Mutating a nanobody against the TipAS antibiotic-recognition domain

The target is a TipAS antibiotic-recognition domain-containing protein from Lachnospiraceae, possibly just one domain of it: MIRQIIYDDNFDLLAALEEHLRALEDQKTHVDALIALVTKSILTLKGETTMNDKEKFETFKEDIIRRHEEQYGAEVREKYGDEGIDEAHRKIRNMSESDYERFKDLSDEIRKCLEKAVRAGISCDSEEARRIVTLHKDWLCMTWKEYTKAAHQAVASTYISDERFRLYYDRNVSGCAEFLEKAIRCYTGAAE

The starting nanobody, numbered sequentially rather than by an antibody scheme: QVQLQESGGGLVQAGGSLRLSCAASGSILSLDPMGWYRQAPGKQRELVAAISSRGGTRYANSVKGRFTISRDNAANTVYLQMNSLKPEDTAVYYCNVEIFFIFFPYIDYWGQGTQVTVSS

Modelled complex:
């Protein structure tokens, strides 16, 4: 009994260490890339080099990530975990300009569709509500490590409890944040 | 609070140039990115250009090579240099600041807009 517990065949220490090493190598690669971008930014400000369009876009993404980390990193890491936030940063770094444009456009489309649905009195279990939830899932998956219905419900609850996000959805039409939260619960089913 | 005031719009001949300015008030330099959107009659508002505090940029394909966004962090001001203007560039141009949130919709602030009219 005790010998089997100590030598649990389902635990793979080597695989755990290899994953940790991969995570550390990824962190190092990111830091090296950031140093290179900052170094080139410094040289550009001194007039000693120029950045091409790709490098300018990479700098743009890094600045957004850095500002988010500085202002909200502690809050979101406590709520959603370091691994989830680090993966979201990685996904943003890997976005092309067209991916980033779609990321922004999709957020706006969701809000506009919500406003239309709420104005029309559409039910949260309707086909249009289900389409909006699918758009919202697609938007989350652009930055999420792994999609789960429970995580989707948890984020939706934040939209009605946090004024910053409720006001985004309700900016033009009152009730959009509540509609989205209810529609997500309908789409994700009997999540209990 | 963030308030944005655009200036520099006007009437210009095709092939001409304009420089738009957007002065920001408040602690705007902690907010990334800043940028310009435009809305032509009968069209939806669209991105023109955006810039981060360290000079990272994005441009709409329709303006690449003709428009240049820049930023003076000491003056809390963003600029759009518009060269080789075409009648299709006629629109109201809006200054914008975004607060990015991972997993959440971003928060944005908008100026009142400045009219740019490009004649043949």
């Amino acid at each position: 009994m005790i010998r089997q517990i100590i030598y649990d065949d389902n635990f793979d220490l080597l695989a755990a260490l290899e994953e940790h090493l991969r995570a550390l190598e990824d962190q190092k690669t990111h830091v090296d890339a950031l140093i290179a971008l900052v170094t080139k930014s410094i040289l550009t400000l001194k007039g000693e080099t120029t950045m091409n369009d790709k490098e300018k876009f990479e700098t743009f993404k890094e600045d957004i990530i850095r500002r988010h980390e500085e202002q909200y990193g502690a809050e979101v890491r406590e709520k959603y975990g370091d691994e989830g936030i680090d993966e979201a940063h990685r996904k943003i770094r890997n976005m092309s300009e067209s991916d980033y444009e779609r990321f922004k456009d999709l957020s706006d489309e969701i809000r506009k569709c919500l406003e239309k649905a709420v104005r029309a009195g559409i039910s949260c279990d309707s086909e249009e509500a289900r389409r909006i939830v699918t758009l919202h899932k697609d938007w989350l998956c652009m930055t999420w490590k792994e999609y789960t219905k429970a995580a989707h419900q948890a984020v939706a609850s934040t939209y009605i409890s946090d004024e910053r996000f409720r006001l985004y959805y309700d900016r033009n039409v009152s009730g959009c944040a509540e509609f989205l939260e209810k529609a997500i619960r309908c789409y994700t089913g009997a999540a209990e | 609070q963030v308030q944005l005031q655009e200036s520099g719009g006007g009437l210009v001949q095709a092939g001409g140039s304009l420089r738009l300015s957007c002065a920001a008030s408040g602690s705007i330099l902690s907010l990334d990115p800043m940028g310009w959107y435009r809305q032509a009659p009968g069209k939806q508002r669209e991105l023109v250009a955006a810039i981060s505090s360290r000079g990272g940029t994005r441009y709409a394909n329709s303006v690449k090579g003709r428009f240049t966004i820049s930023r003076d962090n000491a003056a809390n001001t963003v600029y759009l240099q518009m060269n080789s203007l075409k009648p299709e560039d006629t629109a109201v141009y809006y200054c914008n600041v975004e607060i990015f949130f991972i997993f959440f919709p971003y928060i944005d602030y908008w100026g009142q807009g400045t009219q740019v009219t490009v004649s043949s």

Every structure and binding outcome here comes from computation, not from experiment.

1. R58->K, in the nanobody's CDR2, reduces predicted binding. The arginine lies against the target's F57, F60 and Y100, despite the like charge of target K104 nearby. Lysine keeps the charge but lacks the flat guanidinium group, which may suit those aromatic rings. The mutant cannot be placed reliably, so that explanation is tentative.

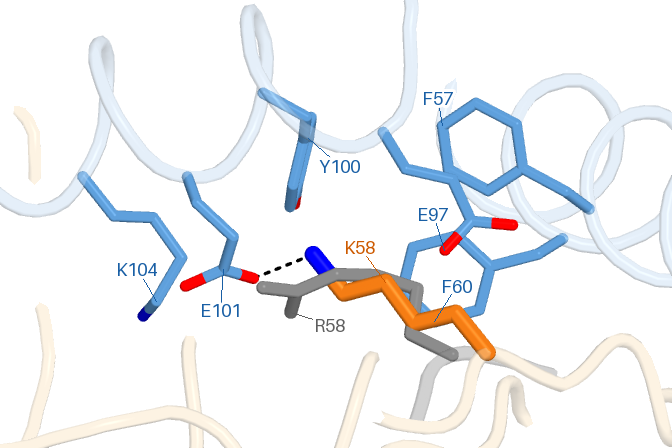
R58->K, with the old side chain gray, the new one orange, and target residues including F57, F60 and Y100 blue. Throughout, dashed lines are the polar contacts of just the one model drawn; the text follows the consensus of the predictions, so the two can differ.

2. With D32->W in CDR1, predicted binding is reduced. The aspartate forms a salt bridge with target R67, which a bulky, neutral indole cannot do. Losing that pairing is a plausible cause, although the mutant's modelled position is too uncertain to show what tryptophan does instead.

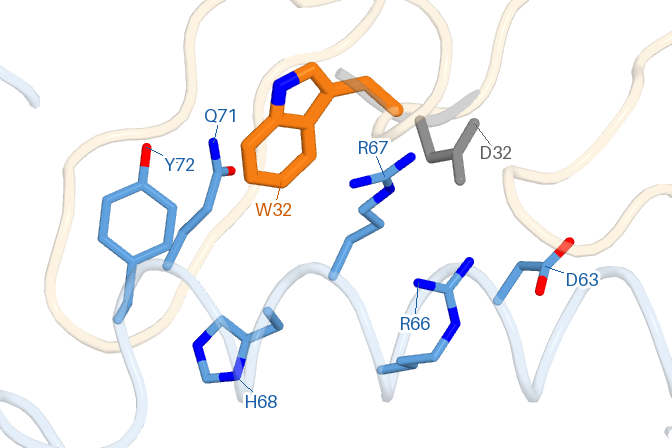
D32->W, overlaid on the parent's pose, with target D63, R66 and R67.

3. R58->A in CDR2 greatly reduces predicted binding. No dependable binding arrangement emerges, but a methyl group can cover little of the target's F57, F60 and Y100. The larger penalty than with lysine suggests that side-chain surface matters here.

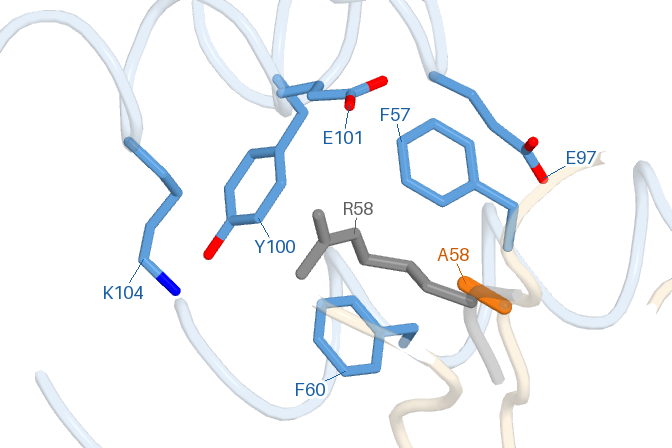
R58->A, overlaid on the parent's pose, with target F57, F60 and Y100.

4. S30->L in CDR1 improves predicted binding. Serine only grazes the target's R67 and Q71, whereas leucine rests against R67, probably using the nonpolar stretch of that side chain. CDR3 also adjusts: binder I102 trades target H89 and I92 for V76 and I85, so the benefit may not be purely local. This mutant becomes the parent sequence.

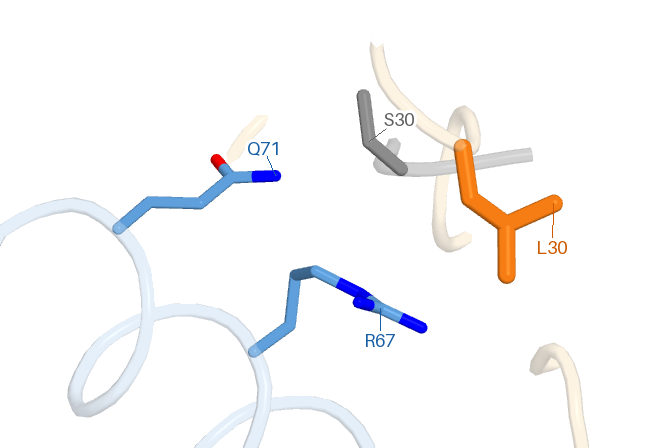
S30->L beside target R67 and Q71.

5. After S53->G in CDR2, predicted binding is essentially unchanged. Serine makes only marginal contact with the target's D63 and R67, and glycine still brushes D63. The hydroxyl seems to contribute little in this setting, and the parent sequence keeps its serine.

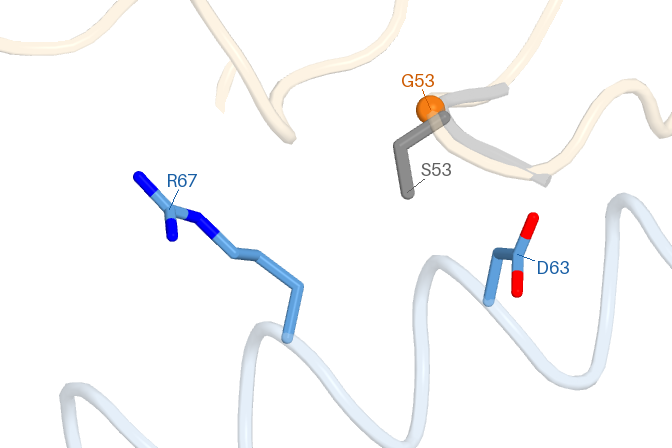
S53->G near target D63 and R67.

6. F104->H in CDR3 greatly improves predicted binding. Phenylalanine sits among the target's Y80, V155, T158, Y159 and F165. Histidine keeps most of that packing and adds hydrogen bonds to target Y80 and T158. The likely lesson is that a largely aromatic pocket can contain hydroxyls that a polar ring satisfies and a phenyl ring cannot. H104 joins L30 in the parent sequence.

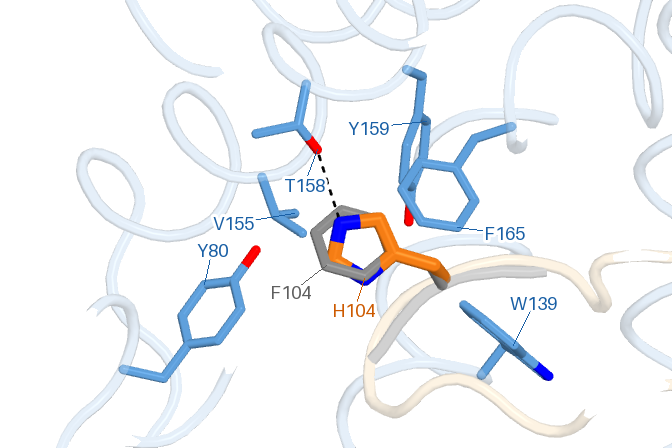
F104->H among target Y80, V155, T158, Y159 and F165.

7. For P33->R in CDR1, predicted binding is sharply reduced. Proline lies against target F60. Arginine instead pairs with target D108 while approaching the positive target K104. The nanobody shifts, and its D32 loses the salt bridge to target R67. The new charge pairing apparently cannot pay for disturbing the original fit.

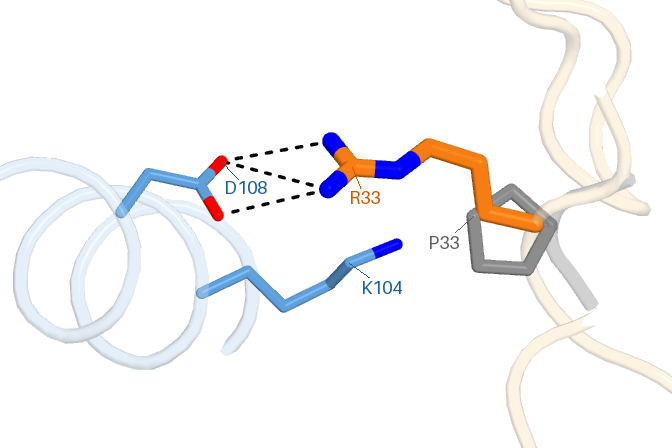
P33->R with target K104 and D108, the parent overlaid on the mutant's pose.

8. F100->T in CDR3 reduces predicted binding. The phenyl ring spans the target's I64, H68, I92 and F103, while threonine reaches only I64. Binder I102 also loses contact with target V76 and T143. A small polar side chain probably leaves this mostly hydrophobic site underfilled.

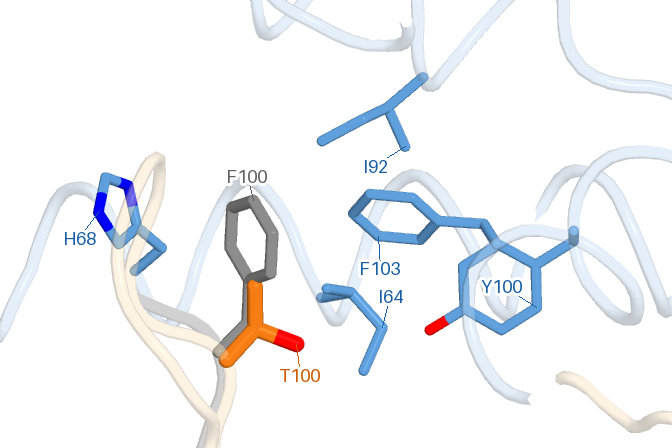
F100->T among target I64, H68, I92 and F103.

9. With I102->Q in CDR3, predicted binding is much reduced. Isoleucine nestles against the target's H68, V76, A88 and T143. Glutamine preserves the backbone hydrogen bond to H68, touches target I85 and hydrogen-bonds to target H89, but gives up V76 and T143. Burying an amide among nonpolar neighbours may cost more than the added bond returns.

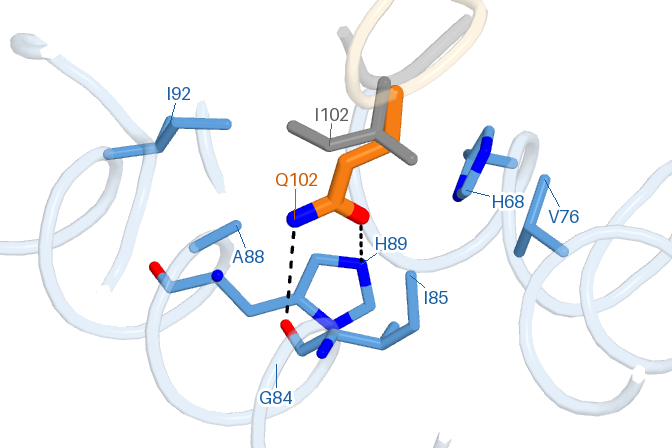
I102->Q with target H68, V76, I85, A88 and H89.

10. P33->D in CDR1 leaves predicted binding reduced. Aspartate exchanges proline's contact with target F60 for a salt bridge to target K104. The nanobody moves, and its A50 comes off F60 too. Since either charge at position 33 displaces the binder, nonpolar contact seems more valuable here than an ion pair.

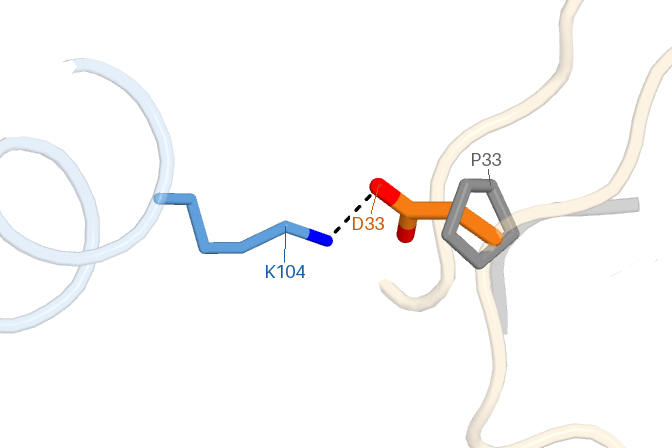
P33->D with target K104, the parent overlaid on the mutant's pose.

11. E98->R in CDR3 strongly reduces predicted binding. Glutamate makes a salt bridge with target K104, whereas arginine finds no consistent partner. The binder repositions, and its P33 leaves target F60. Reversing the charge presumably removes an attraction that helps hold the nanobody in place.

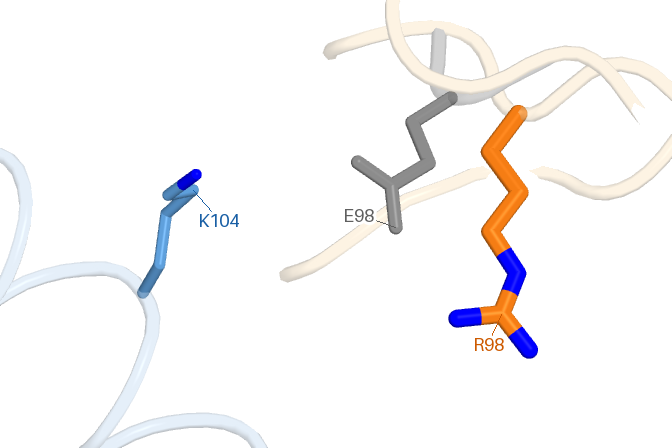
E98->R shown with target K104.

12. R58->K in CDR2, now on the parent sequence carrying L30 and H104, reduces predicted binding. This time the contacts can be read: lysine keeps target F60 and gains a salt bridge to target E101, but loses target F57 and Y100. That supports the idea that covering the aromatic patch matters more than pairing the charge.

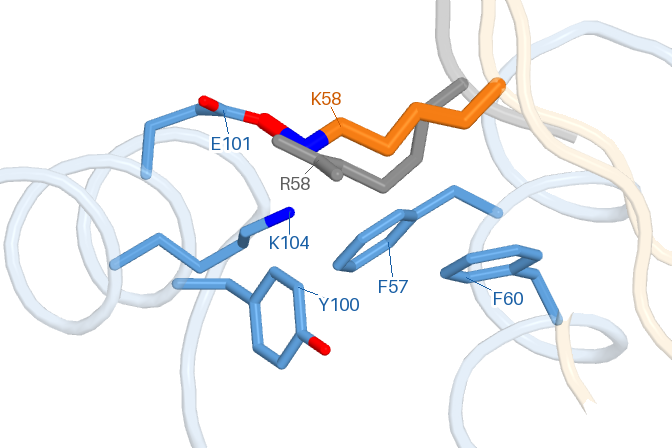
R58->K with target F57, F60, Y100 and E101.

13. With R58->Y in CDR2, predicted binding is improved. Tyrosine covers the target's F57, F60 and Y100 as arginine does, without placing a positive charge near target K104. A broad, neutral ring therefore seems to keep the packing while relieving repulsion. In the binder's framework, L47 gains contact with K104, while Q44 loses a hydrogen bond to target K112. Y58 is carried forward.

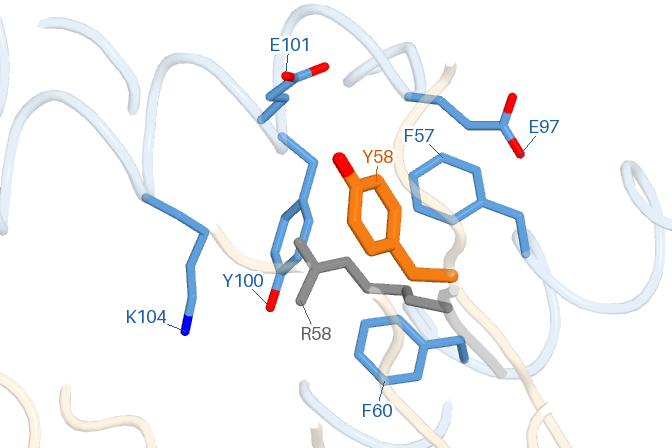
R58->Y with target F57, F60, Y100 and K104.

14. R54->G in CDR2 greatly reduces predicted binding. Arginine lies along the target's D63 and R66, with a backbone hydrogen bond to D63. Glycine retains only a faint contact with D63. Although the mutation removes a like charge near R66, the lost packing and a more flexible backbone probably outweigh that relief.

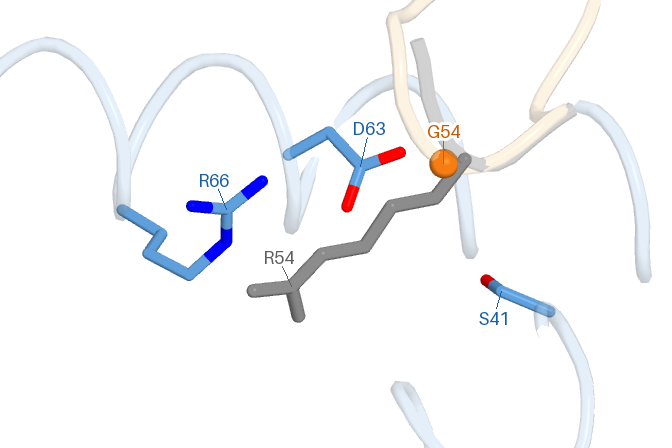
R54->G near target D63 and R66.

15. After T57->D in CDR2, predicted binding is sharply reduced. The threonine's backbone hydrogen-bonds to the backbone of target K56 and F57. Aspartate scarcely reaches K56, and neighbouring binder Y58 loses F57. Threonine's branched side chain may favor the local shape those bonds need, so even a backbone contact can depend on residue identity.

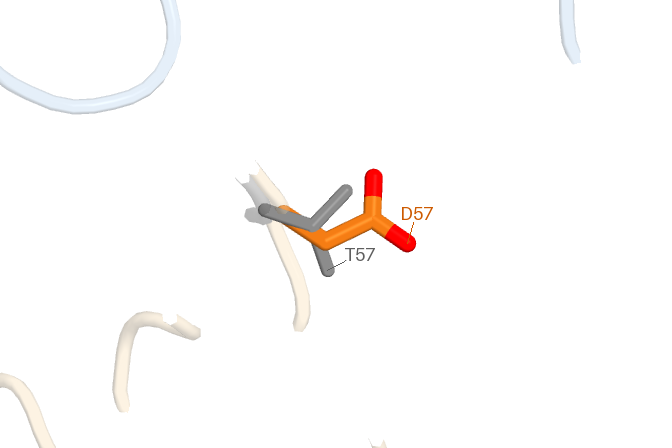
T57->D, with the parent overlaid on the mutant's pose.

16. P33->L in CDR1 leaves predicted binding about unchanged. Leucine keeps proline's contact with target F60 and adds target I64, while CDR3 gains some contacts and loses others. Set against arginine and aspartate, this suggests that the position needs nonpolar character more than proline's rigidity. The mutation is not kept.

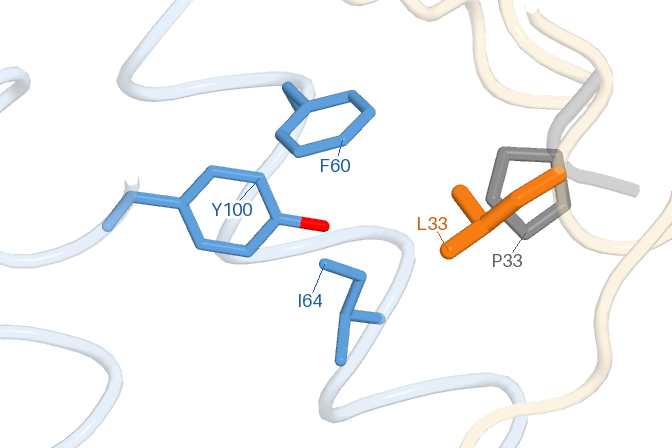
P33->L beside target F60, I64 and Y100.

17. For R54->V in CDR2, predicted binding is greatly reduced. Arginine's contacts with target D63 and R66 disappear, including the backbone hydrogen bond, and valine merely skims target K56. The nanobody shifts, taking its P33 off target F60. Valine is far less flexible than glycine, so the shared problem is more likely the loss of arginine's reach and its fit beside the acidic D63.

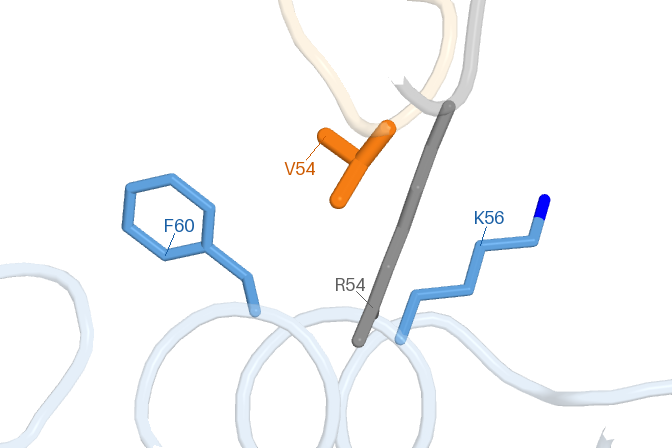
R54->V with target K56 and F60, the parent overlaid on the mutant's pose.

The best design overall carries S30->L, R58->Y and F104->H. Its predicted binding is greatly improved over the start, and its interface is modelled with confidence.

Final sequence: QVQLQESGGGLVQAGGSLRLSCAASGSILLLDPMGWYRQAPGKQRELVAAISSRGGTYYANSVKGRFTISRDNAANTVYLQMNSLKPEDTAVYYCNVEIFFIFHPYIDYWGQGTQVTVSS

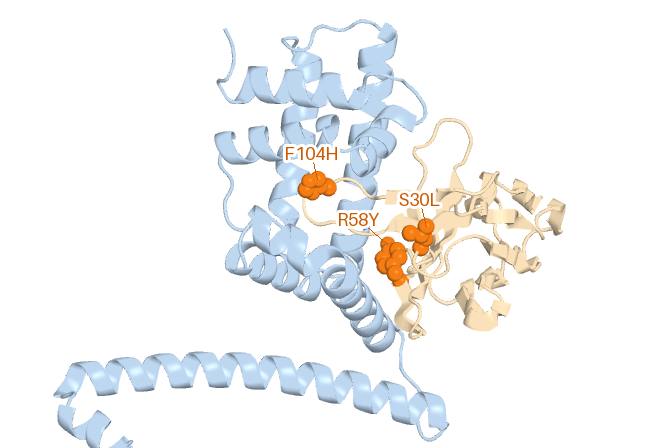
The whole final complex, with the target pale blue, the nanobody pale orange and the mutated side chains as orange spheres.

Against this target, the predictions favor a CDR3 that fills the space among the helices with large, mostly nonpolar side chains. Binder F100 covers target I64, H68, I92 and F103, and binder I102 meets target V76 and A88. At binder position 104, they prefer a ring that can also hydrogen-bond to target Y80 and T158. The binder's F101, F103 and P105 pack extensively too, though no mutant tests them.

Around target F60, the predictions favor a broad, neutral aromatic at binder position 58 and a nonpolar residue at 33. Leucine at binder position 30 suits target R67. They also favor keeping the polar anchors: binder D32 and E98 opposite target R67 and K104, binder R54 against target D63, and binder T57 along the backbone of target K56 and F57.

The changes they disfavor are shrinking binder positions 54, 58 or 100, putting an amide at 102, adding charge at 33 or aspartate at 57, and giving up the acids at 32 or 98. In these models, a new hydrogen bond or salt bridge tends to help only when the existing packing survives.